# Nanobody mutations against I-Kappa-B like protein N1

Target, I-Kappa-B like protein N1: MEFSVRTIINNKVYINGENLLHAMCRHGNSLALSIIAQSINKNYQYLLNEYNREGRKCIHIAAVMHKGQVATELIIILLNFGADVNGRVLCTGDTVLHIAVYLKDYYLAEWLCRRSGININARNICRTHTISNSTEEKR

Starting nanobody, numbered sequentially along the chain: QVQLQESGGGLVQAGGSLRLSCAASGSTSGILVMGWYRQAPGKQRELVAVILNGRTRYADSVKGRFTISRDNAKNTVYLQMDSLRPEDTAVYYCNALDFSGGLYEYWGQGTQVTVSS

A model of the two together, with the target as the first chain:
């Protein structure tokens, strides 16, 4: 079998609960992510919604690990592949907009606010359902 | 385990050309992405070019001047750098992403490119 992106996905290489898209977003190689996104078909869009060990989707990794233009370059590639701009971290309910504001990445936050379908009023949730609710309104 | 060895750096006049090479050795069958980064003094390392399954992408600052290619028979990736400018002066690093047992990243030692005006 010729080595390919499909071979990696089918071999289920999930170090720390991370899939190929998590790993590429963590690395920050927007050029490689662009090639990968063009190389896989819509049947692999489920990778956009898988959680790593910290309850994060690949779009959240892009916002946590990178800032400004690097983060926006990664995120636009994911959105064009079908990512949900309002996707939530599993435990906290944070969107990428919450992350951008929390990390004081105002370039990313302003860019996100101009995305189609962005929910600027999304409320996050505390880490557990039984401990407390944490709410934060973002603009 | 993968080892990367760069070569081809040096001093060149503005407008000139250089060809960098990066030979990969060891357990190379899992390498998915190869590429070049560069780091100028006092600046962050930046991505220059990548190649994956014959597909290539370039940073805007080098597009049209640099060409990445791969010789699969030699497990070697090349960066042909044409129309060089003083701002291309940096240490150039080869990078490989290997997926044979998870995502592993490998770096070469770096090779200095100096473009004089």

All structures and outcomes here were predicted computationally, and none was checked by experiment.

## Round 1

With E105→D, predicted binding moved upward from the starting sequence. In the binder's CDR3, E105 had rested against target H27 and hydrogen-bonded to it, and aspartate did both as well. The shorter side chain may have held its carboxylate in place with less flexibility, but the contacts alone did not explain the gain. The variant became the parent sequence.

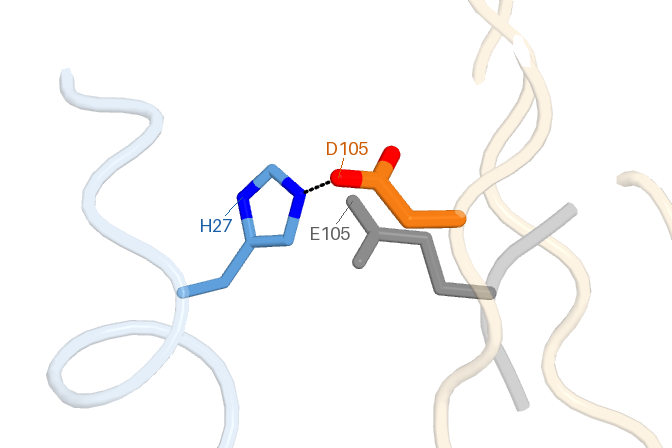
E105→D beside target H27, with the old side chain gray, the new one orange and target residues blue. Dashes in these pictures mark polar contacts in a single prediction; the text follows the consensus of the predictions, so the two can differ.

## Round 2

V50→Q + F99→W, computed against the parent sequence, was negative for binding. In CDR2, V50 had packed against target L31, whereas glutamine only grazed L31, A32 and I35. In CDR3, tryptophan kept target I8 and L20 and added N19 and A23, but lost M24 and the backbone hydrogen bond to K12. The pose shifted, and this pair alone could not show which mutation was responsible. Neither was kept.

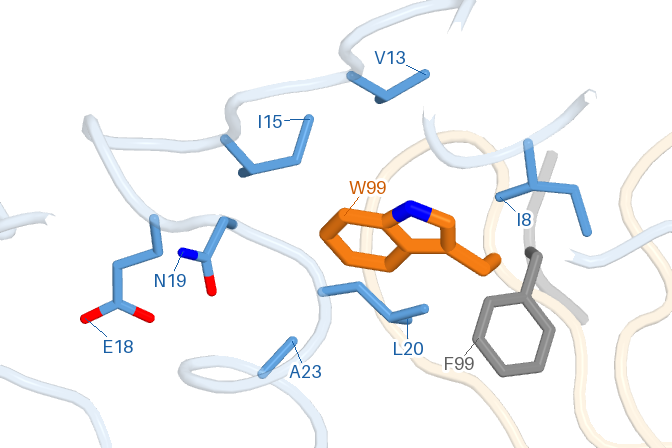
F99→W with nearby target residues, including I8, N19, L20 and A23.

## Round 3

In the presence of F99→W alone, predicted binding appeared essentially unaffected. The larger ring again gave up target M24 and the K12 bond, lying against I8, Y14, N19, L20 and A23. New contacts plausibly offset the lost ones, which pointed to V50→Q, alone or in combination, as the liability in round 2. The parent sequence stayed.

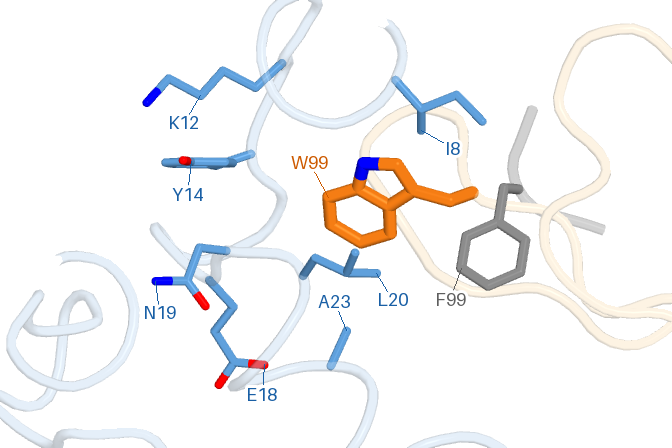
F99→W among target I8, K12, Y14, N19, L20 and A23.

## Round 4

With L103→S in place, modelled binding stayed about level. The CDR3 leucine had packed against target A23, which the small, polar serine hardly reached. That hydrophobic contact apparently contributed little. The mutation was not retained.

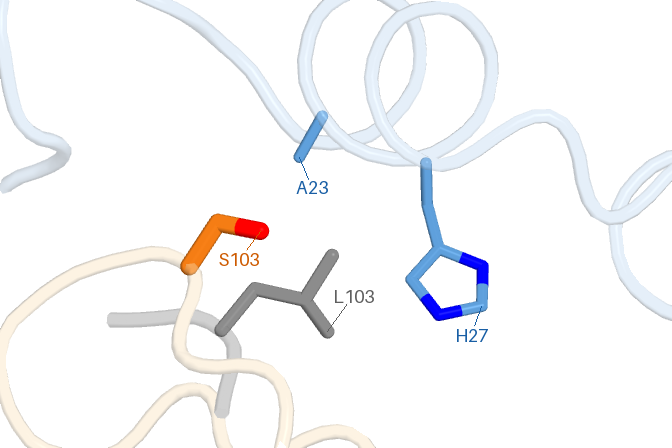
L103→S near target A23 and H27.

## Round 5

V50→F, compared with the parent sequence, was predicted to reduce affinity sharply. No reliable pose emerged, so the new contacts could not be read. Valine had sat against L31 on a target helix, and a phenyl ring was probably too bulky for that space, although equally suited to a nonpolar surface. It was discarded.

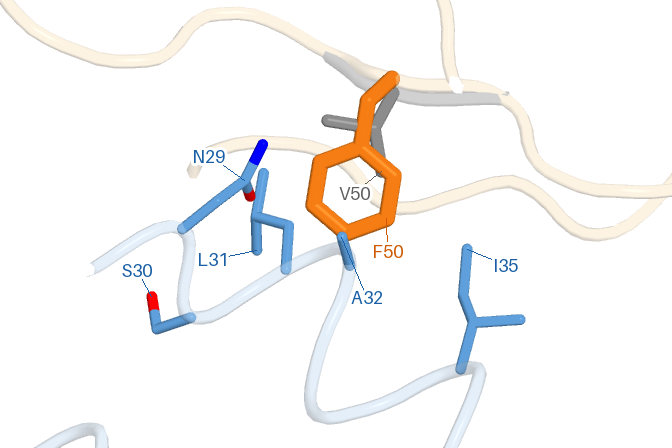
V50→F laid onto the earlier design's pose, near target L31, A32 and I35.

## Round 6

The computed verdict on V50→K + R57→P was strongly destabilizing for binding, with no dependable placement on the target. In the parent's CDR2, V50 and R57 both contacted target L31, and R57 also lay along I35 and hydrogen-bonded to Q38. Lysine would bring a charge to a nonpolar patch, while proline would remove that bond and constrain the backbone. Either could have done the damage, and both were dropped.

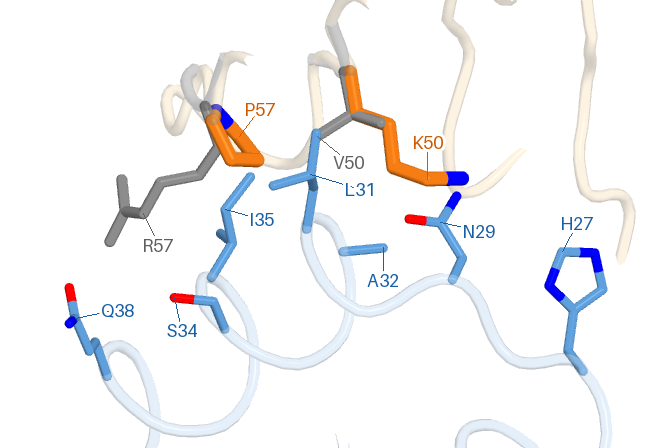
V50→K + R57→P laid onto the earlier design's pose, near target L31, I35 and Q38.

## Round 7

With I31→R + S100→D, predicted binding moved downward. Binder position 31, in CDR1, had no consistent target contact before or after. In CDR3, S100 had brushed target K12, but aspartate formed no lasting contact despite its complementary charge. Elsewhere, binder R55 left target I35 while a few new contacts appeared. These changes did not clearly explain the decline, and the pair was set aside.

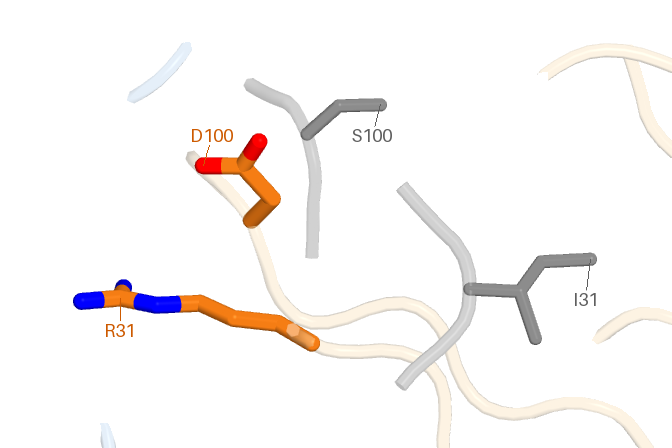
I31→R + S100→D with the old binder laid onto the new pose, and no target residue close enough to be drawn.

## Round 8

F99→Y + D105→S, computed against the parent sequence, was roughly flat for binding. Tyrosine kept target I8 and L20, lost M24, and traded the backbone bond to K12 for packing there and a hydrogen bond to the L20 backbone. Serine lost the bond to target H27 and scarcely met its ring. The effects may have cancelled, or both may have been small. Neither mutation was carried forward.

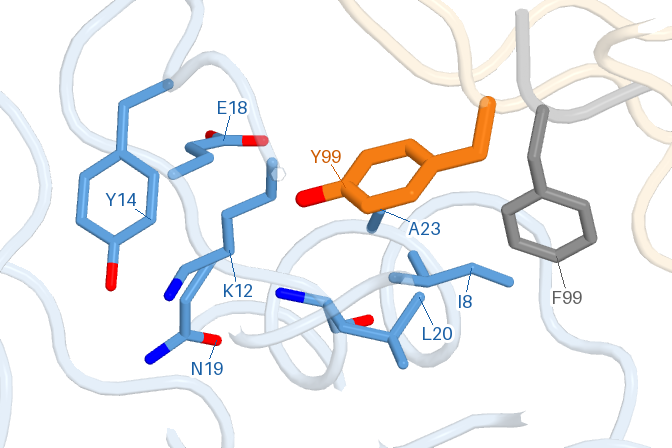
F99→Y with nearby target residues, including I8, K12 and L20.

## Round 9

In the presence of R57→H, predicted binding appeared greatly diminished, and the complex could not be modelled with confidence. Arginine had laid its long side chain across target L31 and I35 while hydrogen-bonding to Q38. Histidine was probably too short and rigid to do both, a limitation shared by the proline of round 6. R57 stayed.

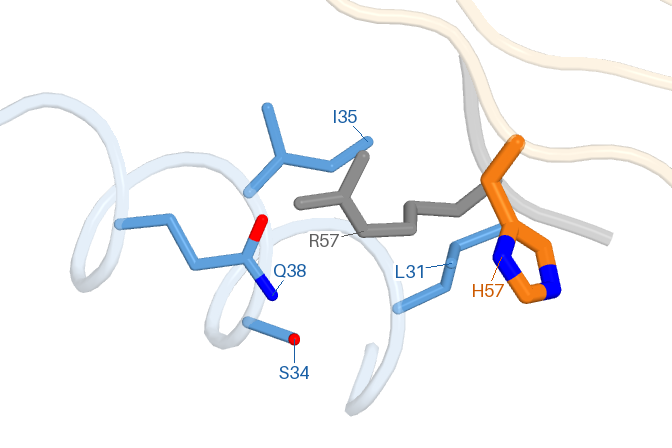
R57→H near target L31, S34, I35 and Q38.

## Round 10

With F99→W + L103→P in place, modelled binding fell. Tryptophan contacted target N19, L20 and A23 but lost I8, M24 and the K12 bond, and proline had no steady contact where leucine had met A23. Binder N95 gained a hydrogen bond to target H27. Since F99→W and L103→S had each been tolerated, proline's constraint on CDR3 was a plausible cause, perhaps together with the larger ring. The pair was rejected.

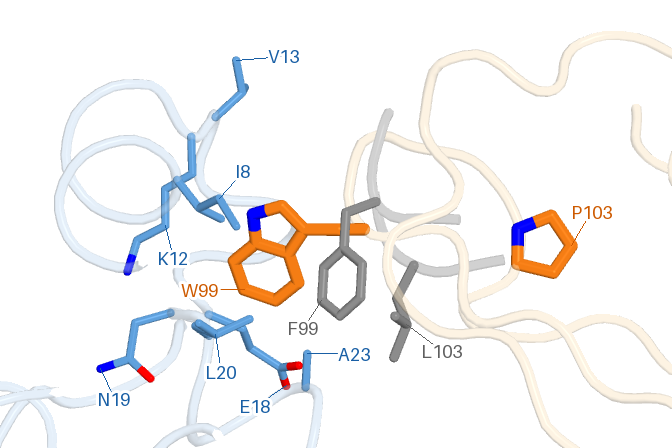
F99→W + L103→P with nearby target residues, including I8, N19, L20 and A23.

## Round 11

Y58→H, compared with the parent sequence, was predicted to roughly preserve affinity. Both rings made only glancing contact with target L31, suggesting that this CDR2 position was peripheral, unlike its neighbour R57. The parent sequence was unchanged.

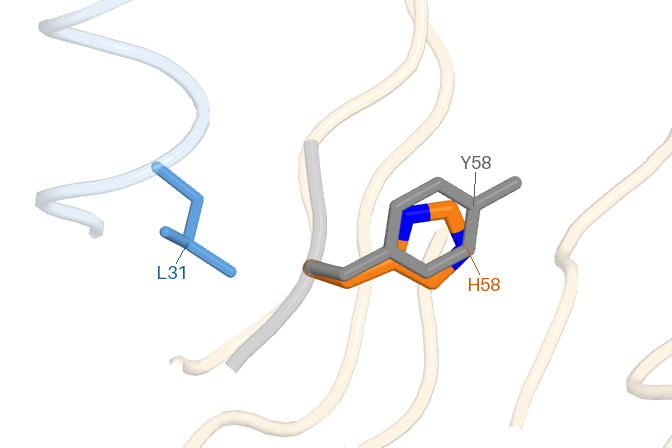
Y58→H beside target L31.

## Round 12

The computed verdict on S29→R + V50→F was heavily destabilizing for binding, and no trustworthy pose was found. Binder S29, in CDR1, had made no persistent target contact. V50→F alone had behaved the same way in round 5, so crowding at target L31 could account for the result, leaving the arginine's effect unknown. Neither was kept.

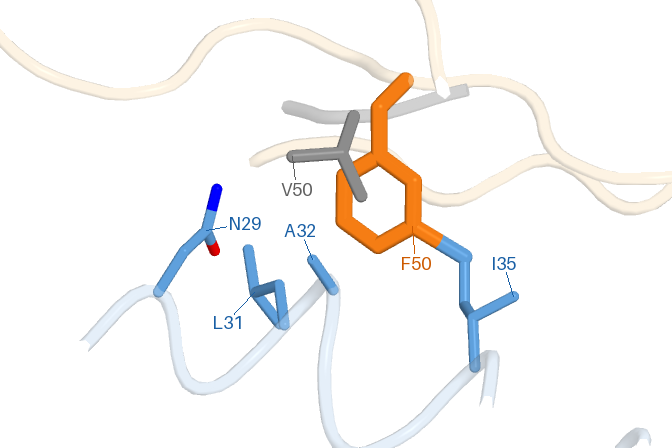
V50→F near target N29, L31, A32 and I35.

## Round 13

With L97→N, predicted binding went down. The CDR3 leucine had packed against target H27. Asparagine kept that contact and added a hydrogen bond, but the pose shifted. The bond presumably did not repay the loss of a nonpolar side chain and the cost of stripping water from an amide. L97 remained.

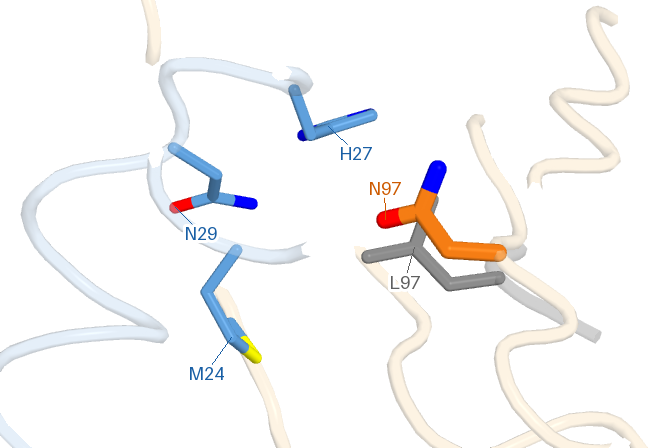
L97→N near target M24, H27 and N29.

## Round 14

R55→E + Y58→L, computed against the parent sequence, was positive for binding. In CDR2, glutamate kept the packing against target I35 but lost arginine's hydrogen bond to S39, while leucine skimmed target L31 as tyrosine had. The charge reversal may have suited a target rich in lysine and arginine, but the contacts did not explain the gain, and neither mutation was tested alone. Both entered the parent sequence.

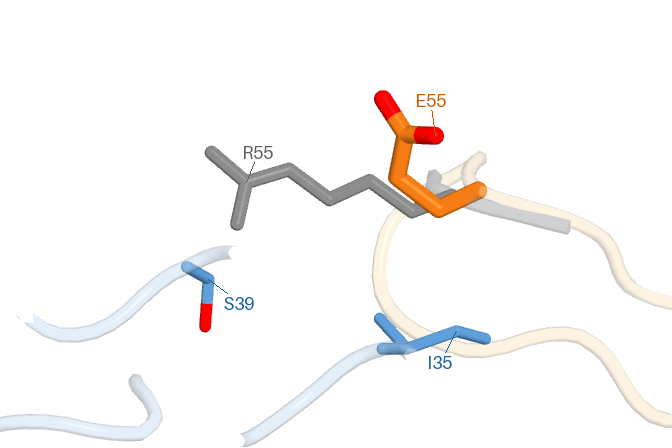
R55→E beside target I35 and S39.

## Round 15

In the presence of V50→Y, predicted binding appeared severely diminished, without a credible pose. Like phenylalanine, tyrosine put a large ring where the binder's compact valine had met target L31, again suggesting a shortage of room. The mutation was dropped.

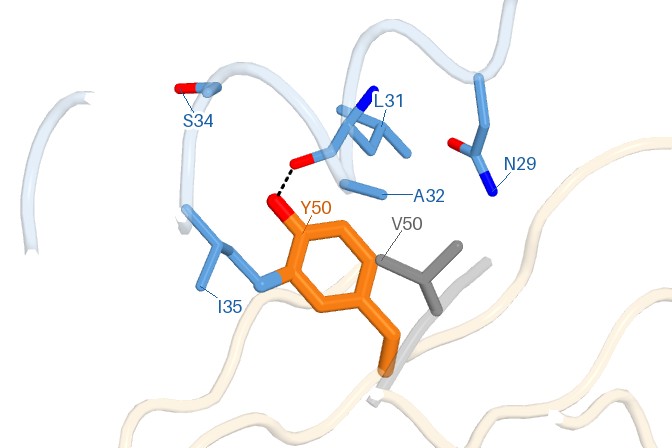
V50→Y near target N29, L31, A32, S34 and I35.

## Round 16

With G102→S in place, modelled binding rose. The CDR3 glycine had just grazed target Y14, and serine lightly touched K12, Y14 and I15. The backbones of binder F99 and G101 gained hydrogen bonds to target K12, the former also seen in earlier models. Serine, being less flexible than glycine, may have steadied CDR3 against this target loop. The mutation was kept.

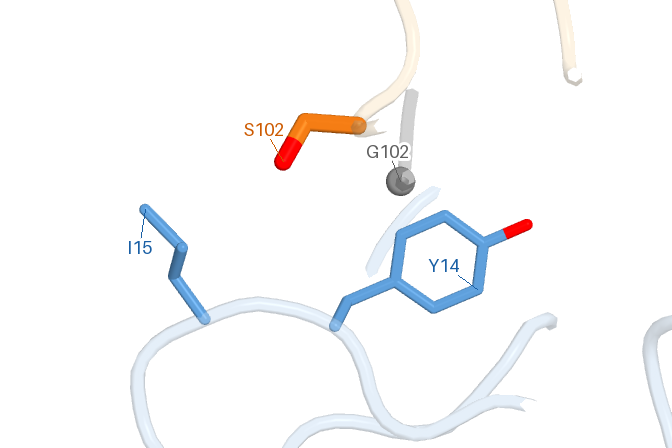
G102→S beside target Y14 and I15.

## The best design

The best design carried R55→E + Y58→L + G102→S + E105→D. It was predicted to bind far better than the starting nanobody, with a confidently modelled interface.

Final sequence: QVQLQESGGGLVQAGGSLRLSCAASGSTSGILVMGWYRQAPGKQRELVAVILNGETRLADSVKGRFTISRDNAKNTVYLQMDSLRPEDTAVYYCNALDFSGSLYDYWGQGTQVTVSS

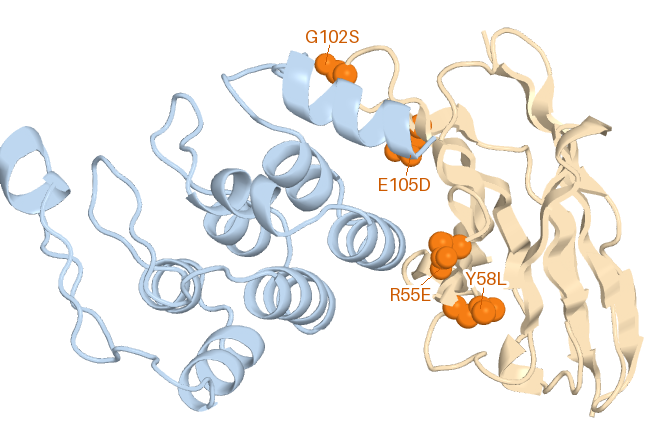
The whole final complex, with the target pale blue, the binder pale orange and the side chains that differ from the start as orange spheres.

## What the predictions favored

The predictions favored close coverage of the target's helical patch at L31, A32, I35 and I36 by binder V33, L47, V50 and L52. Position 50 did best with its small, nonpolar valine, and every variant with an aromatic, glutamine or lysine there fared worse. Position 57 suited a long side chain with a hydrogen-bonding tip: in the final model, arginine crossed target L31 and I35 and bonded to S34 and Q38. Binder positions 55 and 58 were more permissive.

In CDR3, the predictions favored an aromatic at 99 against target I8 and L20, with no clear advantage in going beyond phenylalanine. Target H27 was best served by nonpolar L97 and the short carboxylate of D105. Serine at binder position 102 was preferred to glycine, accompanied by backbone hydrogen bonds from residues 99 to 101 to target K12.

The changes to avoid, by these predictions, were added bulk at binder position 50, histidine at 57, asparagine at 97 and, less certainly because they were only tried in pairs, prolines at 57 and 103.